# Binding a Bacillaceae serine aminopeptidase S33 domain with a nanobody

The target is a serine aminopeptidase S33 domain-containing protein from Bacillaceae.

Target sequence, possibly a single domain: MHIRPAKELFLKGNDKGILLLHSYTSHTRDMKKLAEYLNKQIDCTCYVPLFNGHGEQSESLLTTTIHDWWKDVQEAYDFLQTQGVKKISVIGLSVGGIFTLKLAQEKPIDRLIVMSVPKDRTP

Starting nanobody, numbered sequentially along the chain: QVQLQESGGGLVQPGGSLRLSCAASGTLSSDASMGWYRQAPGKERELVASILSNGYLYYAESVEGRFTISRDNVKNTLYLQMNSLKPEDTAMYYCRDKGSGSWGQGTQVTVSS

The two are predicted to dock like this:
């Protein structure tokens, strides 16, 4: 095994919560760096959940996987809500951005940011 | 590849206790949360409790104060201590490892007088 599995990140801070939703791919590093920056700079409570499931999938199973991810998003919001935060803001990348918009229709969200796909690498 | 096997379910009277175990075989990812889910007949599977890789805990409101999730990393086993059981806790209980996306086969808990 030459590649470490992706890892969730939870950084406890003050009563302002930020949920950071990555894409299905391996974009979790950028979300984790953003979470660490926000936690350090403004002491917010940040959660970067991991949306994982493995399997060879047909088109019908792909739809089922999207429902599982949506449940993971809802569970991540509920987790963060139990961690002493009073307001939750959401940042979503690509597919995570779509889930951010859907979550905003169903749950209280203070602020939201939707990002499509990073165009450049940063040092 | 991870295989998960739940055990410890059974029939118990209201107010009773059960301890569920979820034994993992294969390589577990310590980088993601694990959790217990339940599914009652005619209902969707719901998250009951989870433990993050860094040890932070979540409980659904319906079980807070009655259930305790824990993990033994040496034995690769996830536990759910269920106290003060109620008939509405009757369900098939599943464990899940979010790192691999694996589910167990489930263990039945029936709370009946």
């Amino acid at each position: 095994m030459h590649i470490r599995p992706a890892k969730e990140l939870f950084l406890k801070g003050n009563d302002k919560g930020i949920l950071l939703l990555h894409s299905y791919t391996s974009h979790t590093r950028d979300m984790k760096k953003l979470a660490e920056y926000l936690n350090k700079q403004i002491d917010c409570t940040c959660y970067v959940p991991l949306f994982n499931g493995h399997g060879e999938q047909s088109e019908s199973l792909l739809t089922t996987t999207i429902h599982d991810w949506w449940k993971d998003v809802q569970e991540a919001y509920d987790f963060l809500q139990t961690q002493g935060v009073k307001k939750i803001s959401v940042i979503g990348l690509s597919v995570g951005g779509i889930f951010t918009l859907k979550l905003a229709q169903e749950k209280p969200i203070d602020r939201l940011i939707v990002m499509s796909v990073p165009k450049d690498r940063t040092p | 590849q991870v295989q998960l096997q739940e055990s410890g379910g059974g029939l118990v009277q209201p107010g009773g206790s059960l301890r569920l175990s979820c034994a993992a075989s294969g390589t577990l990812s310590s980088d993601a949360s694990m959790g217990w889910y339940r599914q009652a007949p005619g209902k969707e599977r719901e998250l009951v409790a989870s433990i993050l890789s860094n040890g932070y805990l979540y409980y659904a409101e319906s079980v807070e104060g009655r259930f305790t999730i824990s993990r033994d990393n040496v034995k690769n086993t996830l536990y759910l201590q269920m106290n003060s059981l109620k008939p509405e806790d009757t369900a098939m209980y599943y464990c899940r490892d979010k790192g691999s996306g694996s589910w167990g086969q489930g263990t039945q808990v029936t709370v009946s007088s």

All structures and binding effects here are computed predictions, not experimental findings.

## The loops facing target Glu8 and Asp72

How does binding shift, if at all, with D31N/K98I? It is predicted to shift far downward, so the starting design remains the current lead. Binder Asp31 rests against target Lys7 and pairs its backbone with that of Glu8, while binder Lys98 forms salt bridges with target Asp72 and Glu75. The variant has no reliable pose. Losing a positive charge beside those acids is a plausible cause, though neither swap is tested alone.

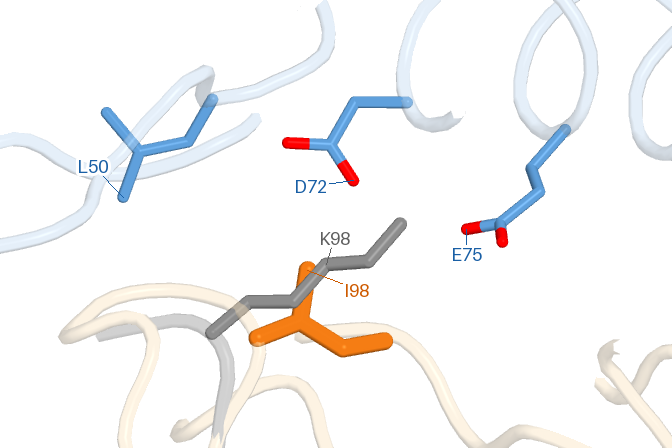
K98I laid onto the earlier pose, with the old side chain gray, the new one orange and target Leu50, Asp72 and Glu75 blue. Each close-up shows one of several predicted models, with close polar atoms joined by dashes; the discussion ignores those that don't recur across predictions.

Is S33T going to bind the target worse? No, it is predicted to bind about equally, and the swap is not kept. Binder Ser33, in CDR1, hydrogen-bonds to target Glu8 through its backbone. Threonine preserves this and adds a side-chain hydrogen bond to Glu8, with no evident benefit.

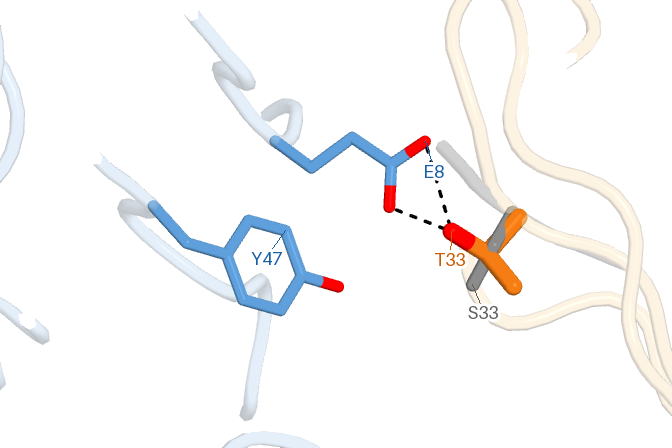
S33T beside target Glu8 and Tyr47.

What happens to binding in the S53K variant? Predicted binding falls sharply. Binder Ser53, in CDR2, also offers its backbone to target Glu8. Lysine might seem a good partner for that acid, but the variant cannot be placed with confidence, perhaps because a long side chain hinders the backbone's close approach.

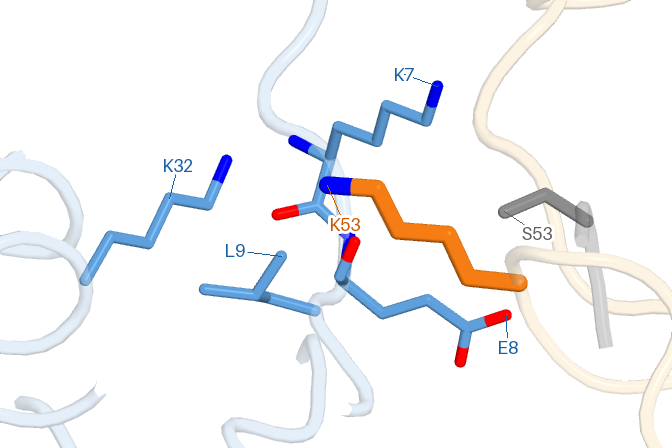
S53K laid onto the earlier pose, with target Lys7, Glu8, Leu9 and Lys32.

If we introduce D31W/G99N, should we expect the binder to improve? No, expect no meaningful change, and the current lead stands. Binder Trp31 gives up the contacts with target Lys7 and Glu8, while binder Asn99 settles against target Leu50, which glycine only grazes. The loss and gain may cancel, or both may matter little.

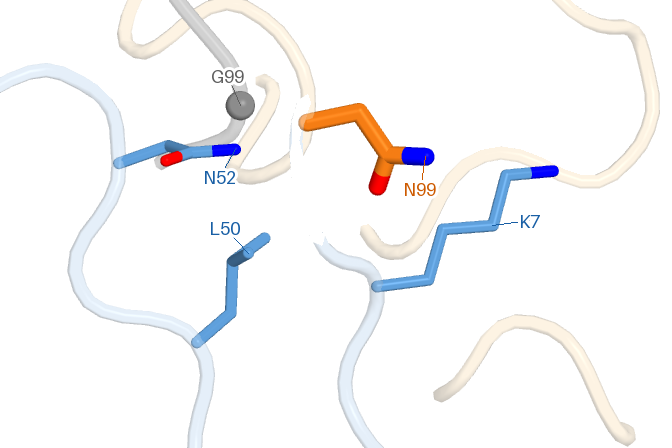
G99N with target Lys7, Leu50 and Asn52.

## CDR2 and the target's aromatic patch

Can you tell me how binding shifts with Y58L? It shifts downward in the prediction. Binder Tyr58 lies against Asp78, Phe79 and Thr82 on a target helix, and with leucine the pose becomes uncertain. A broad, flat ring probably covers this surface better than a branched chain.

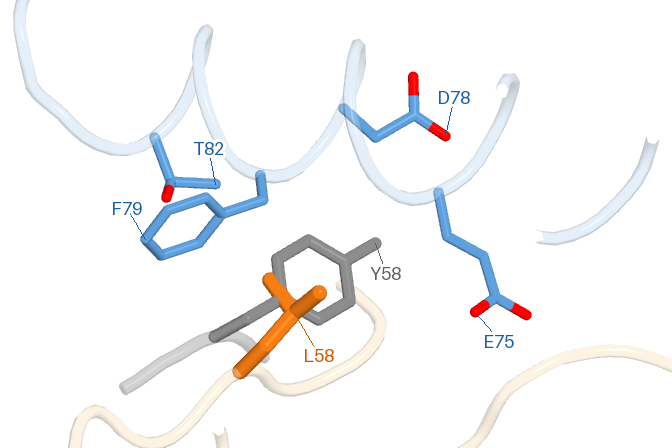
Y58L with target Glu75, Asp78, Phe79 and Thr82.

Will A32G/L52F bind the target worse? Yes, it is predicted to bind far worse, with no dependable pose. Binder Ala32 only brushes target Glu8 and Leu50, whereas binder Leu52 nestles among target Glu8, Phe10, Tyr47 and Phe79. Glycine could loosen CDR1 and phenylalanine could disturb the packing, but this pair cannot separate the effects.

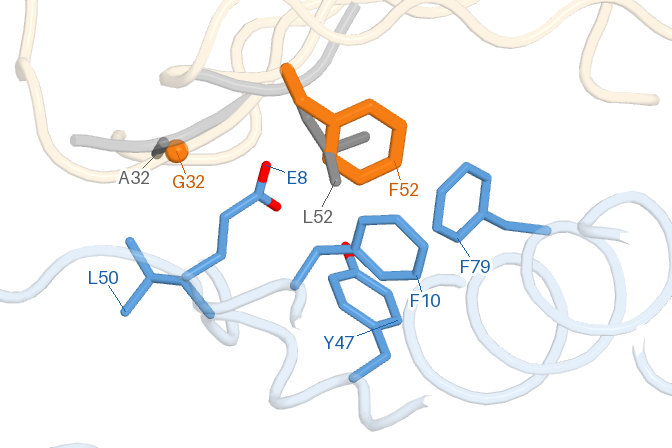
L52F and A32G with target Glu8, Phe10, Tyr47, Leu50 and Phe79.

## CDR3 and CDR1 along the target's loops

What does S100R do to binding? Predicted binding rises greatly, and this variant becomes the current lead. Binder Ser100, in CDR3, hardly reaches target Gly53. The longer, positively charged arginine forms a salt bridge with target Glu56, a likely source of the gain.

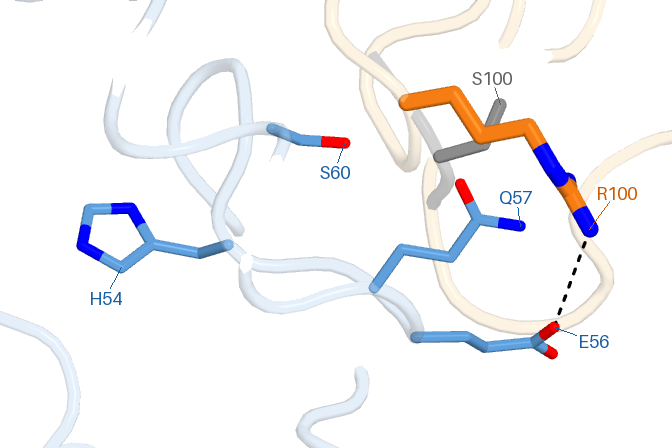
S100R with target His54, Glu56, Gln57 and Ser60.

Should we expect S30L/R96L to improve the binder? No, expect a steep decline. Binder Ser30 merely skims target Lys7, but binder Arg96 packs and hydrogen-bonds with target Asn52 and forms a salt bridge with Asp72. The variant finds no convincing pose. Leucine cannot replace arginine's polar contacts, making R96L the likelier cause, though S30L may contribute.

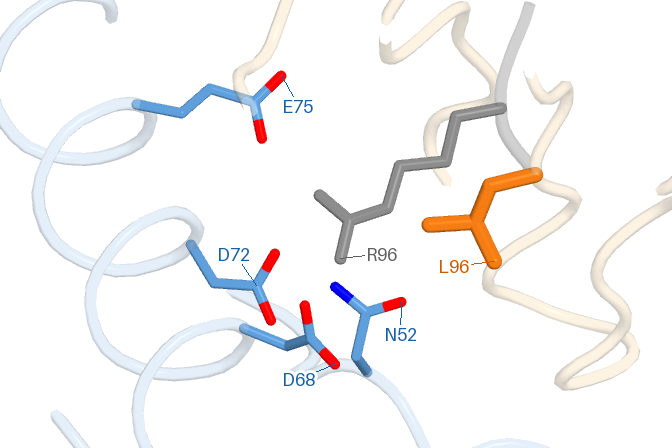
R96L with target Asn52, Asp68, Asp72 and Glu75.

Which way, if any, does binding shift with D31E/G101T? It is predicted to shift upward, and both swaps join S100R in the current lead. Binder Glu31 keeps the contacts with target Lys7 and Glu8, and its longer chain also reaches Pro5. Binder Thr101, like the glycine it replaces, scarcely meets the target, while binder Ser33 gains a side-chain hydrogen bond to target Glu8. A snugger CDR1 may be responsible, but neither swap is isolated.

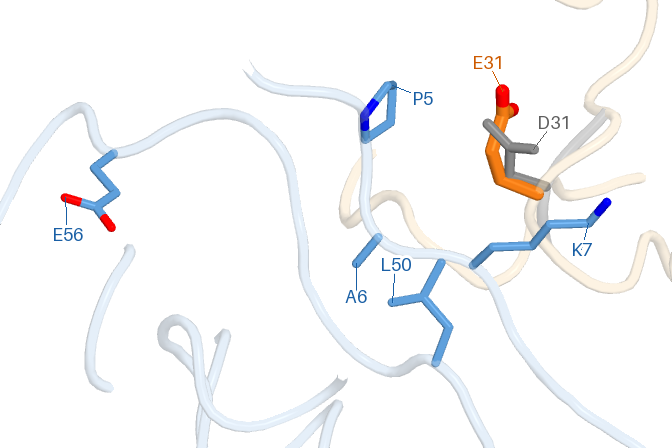
D31E with target Pro5, Ala6, Lys7, Leu50 and Glu56.

Is S33D going to bind worse? Yes, far worse in the model, with no trustworthy pose. In the current lead, binder Ser33 bonds to target Glu8 through both backbone and hydroxyl. Aspartate replaces that hydroxyl with a negative charge, which probably repels the glutamate.

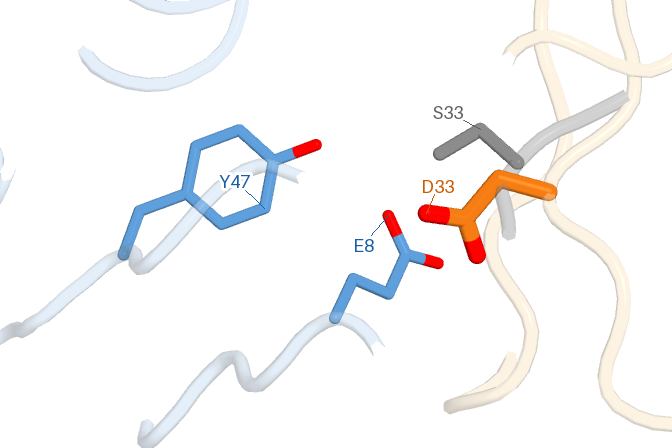
S33D laid onto the earlier pose, with target Glu8 and Tyr47.

## The surface from target Glu8 to Phe79

What happens to binding with E31L/L57G/Y58V? It is predicted to drop steeply, and the pose is unresolved. The swaps remove the binder glutamate beside target Pro5 and Lys7, add flexibility where the binder backbone bonds to target Gln83, and take the ring off the target helix. The decline agrees with Y58L, though any of the three could contribute.

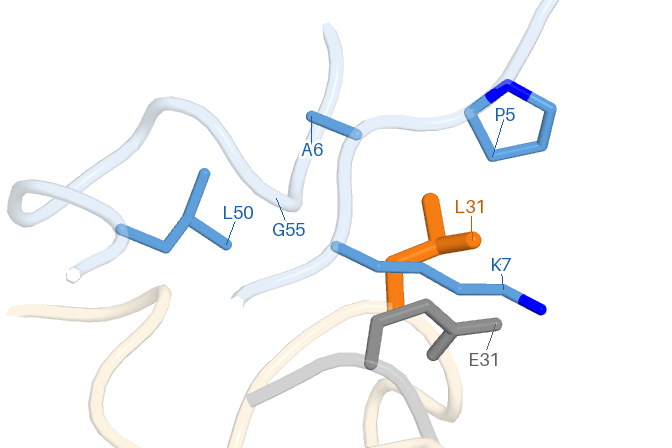
E31L with target Pro5, Ala6, Lys7, Leu50 and Gly55.

If we introduce L52F alone, should the binder improve? No, expect a large decline. Binder Phe52 still meets target Tyr47 and Phe79, but trades Glu8 and Phe10 for Glu75 as the pose moves. Binder Asn54 loses its hydrogen bond to the backbone of target Phe10, and binder Tyr56 leaves target Phe10 and Lys12 for Thr82. New salt bridges from binder Arg45 and Arg96 to target Asp68 and Asp72, respectively, apparently cannot compensate.

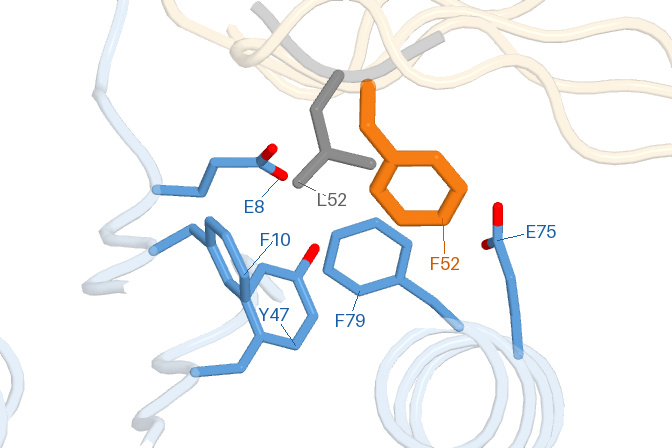
L52F with target Glu8, Phe10, Tyr47, Glu75 and Phe79.

How does binding shift, if at all, with S53Y/Y58N/R100Q? Computed binding shifts far downward. Binder Tyr53 lies against target Glu8 and Leu9 and bonds to the Phe10 backbone, but loses serine's hydrogen bonds to Glu8. Binder Leu52 also loses touch with Glu8, and binder Asn58 retains only target Phe79. Binder Gln100 leans on target Glu56, whereas Arg100 in the current lead only grazes target Asn52 and Gly53. The losses at Glu8 and the helix plausibly outweigh the gains.

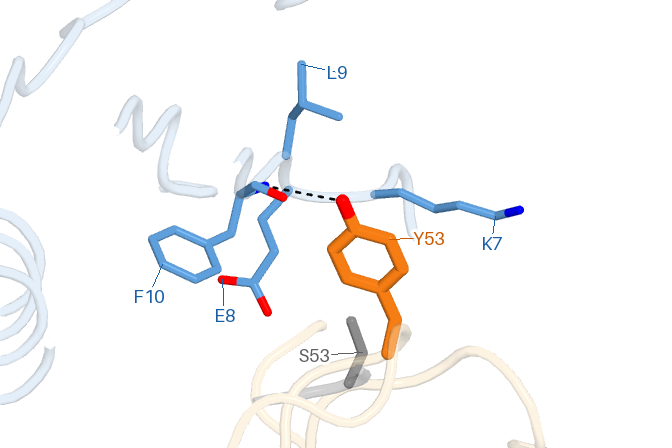
S53Y with target Lys7, Glu8, Leu9 and Phe10.

Will E31G/N54I/R100Q bind worse? Yes, it is predicted to bind much worse and cannot be reliably placed. Glycine removes the binder side chain lying on target Pro5 and Lys7, isoleucine cannot make asparagine's hydrogen bond to the target Phe10 backbone, and glutamine removes a CDR3 charge. Their separate costs are unknown.

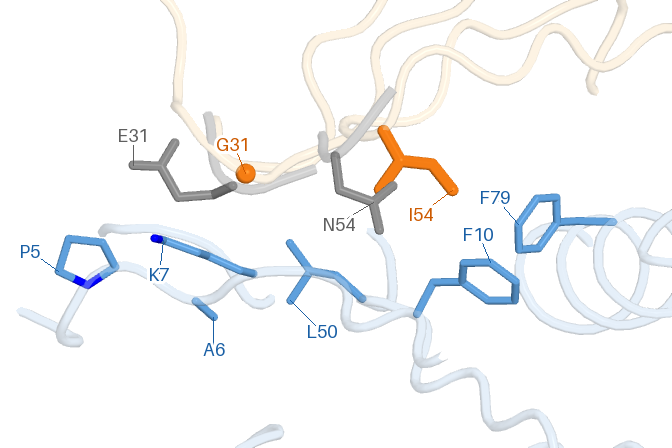
E31G and N54I with target Pro5, Ala6, Lys7, Phe10, Leu50 and Phe79.

What happens to binding in the S30I/M34V/L52Y variant? It is predicted to go up, and all three swaps enter the current lead. Binder Ile30 and Val34 make no lasting target contact, and Tyr52 keeps only target Tyr47 and Phe79. As the pose moves, binder Glu31 gains a salt bridge with target Lys7, and binder Asn54 exchanges its hydrogen bond to target Phe10 for packing against Phe10 and Phe79. Binder Ser33 loses its side-chain bond to target Glu8, and binder Tyr56 leaves Phe10. These contacts do not clearly explain why the result differs so much from L52F, and tyrosine alone cannot take the credit.

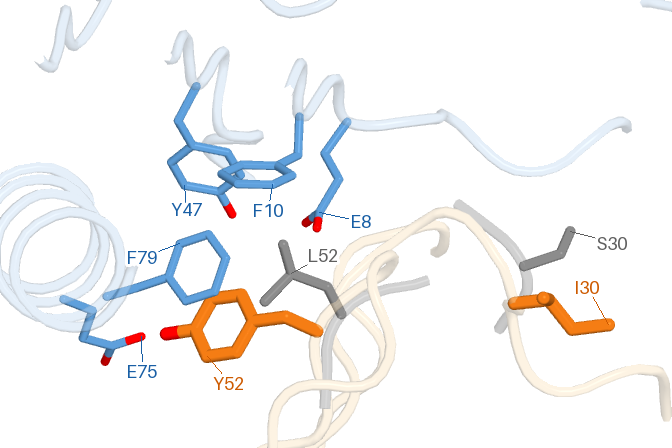
L52Y and S30I with target Glu8, Phe10, Tyr47, Glu75 and Phe79.

Should we expect an improvement from S29V/A32P/Y52R? No, expect a severe decline, with no settled pose. Binder Ser29 and Ala32 touch the target only lightly, but proline could distort CDR1 near target Glu8. Arginine also puts a charge where binder Tyr52 meets the target's aromatic rings. Either could be costly.

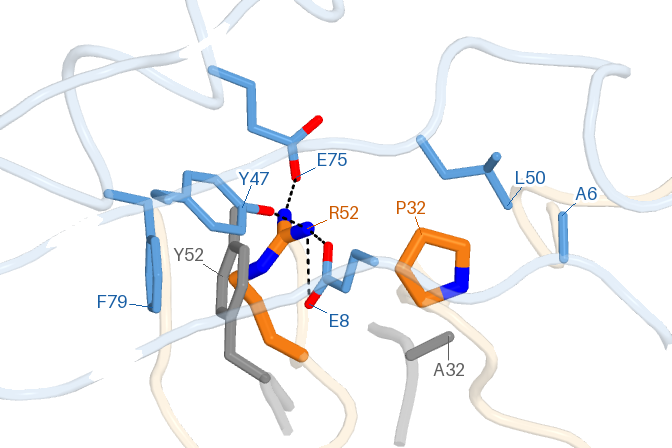
Y52R and A32P with target Ala6, Glu8, Tyr47, Leu50, Glu75 and Phe79.

## The acidic face of the target helix

Does binding shift with Y58F/R96K? It is not predicted to shift appreciably, so the current lead stays. Binder Phe58 covers target Asp78 and Thr82 as tyrosine does, suggesting that the hydroxyl is dispensable. Binder Lys96 loses arginine's salt bridge with target Asp72 and only brushes Asn52, so that bridge seems inessential here, at least while the charge remains.

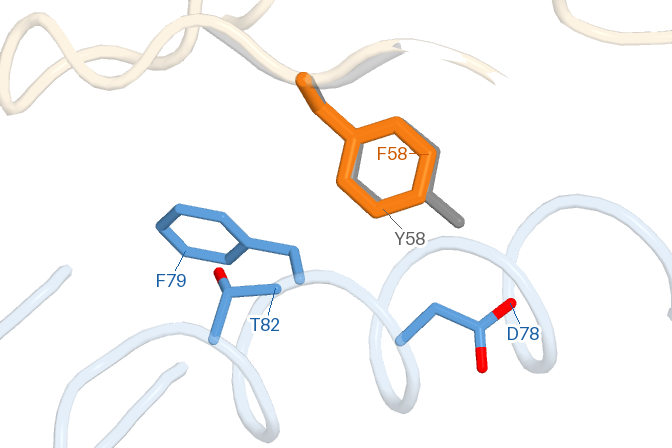
Y58F with target Asp78, Phe79 and Thr82.

Is S33R going to bind the target worse? Yes, far worse by prediction. Binder Arg33 trades the backbone bond to target Glu8 for a salt bridge with Glu75. Meanwhile, binder Tyr37 loses its packing against Glu75, and binder Lys98 and Arg96 lose their bridges to target Glu75 and Asp72, respectively. The new arginine appears to displace existing partners of those acids.

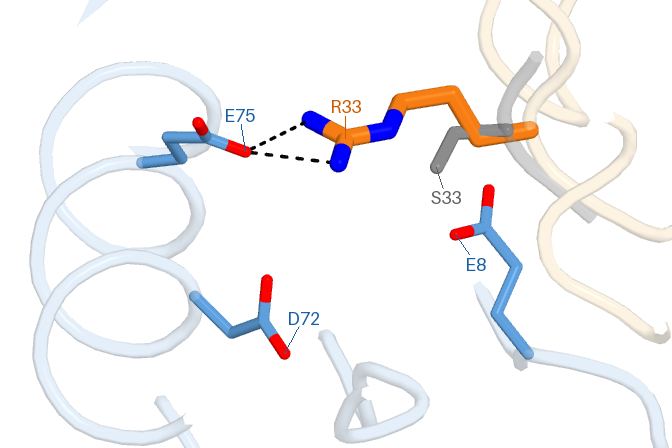
S33R with target Glu8, Asp72 and Glu75.

## The whole interface

The best design carries S30I/D31E/M34V/L52Y/S100R/G101T. It is predicted to bind far better than the start, and its interface is modelled with confidence.

Final sequence: QVQLQESGGGLVQPGGSLRLSCAASGTLSIEASVGWYRQAPGKERELVASIYSNGYLYYAESVEGRFTISRDNVKNTLYLQMNSLKPEDTAMYYCRDKGRTSWGQGTQVTVSS

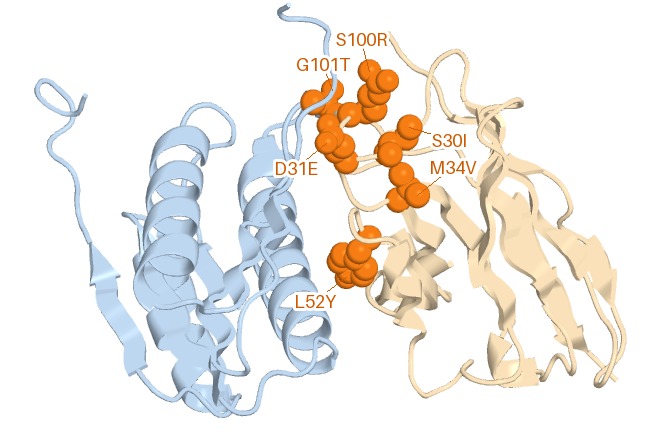
The final complex, with the target pale blue, the binder pale orange and side chains that differ from the start as orange spheres.

Around target Glu8, the predictions favor hydrogen bonds from the binder backbone at positions 31, 33 and 53, with small hydroxyl side chains at the latter two: serine or threonine at 33 and serine at 53. Glutamate at binder position 31 suits target Lys7. Along the target helix, they favor positive charges at binder positions 96 and 98 near target Asp72 and Glu75, supported by framework Tyr37 and Leu47, and an aromatic ring at binder position 58.

Target Tyr47 and Phe79 accept leucine at binder position 52, or tyrosine in the company of S30I/M34V. Arginine at binder position 100 gives the only predicted gain from a lone swap, although it ends up against target Pro5, so its early salt bridge may not be the whole reason.

The predictions disfavor aspartate or arginine at binder position 33, lysine at 53, phenylalanine at 52 and loss of the ring at 58. Less certainly, since the evidence comes from combined swaps, they also argue against hydrophobic replacements for binder Arg96 and Lys98.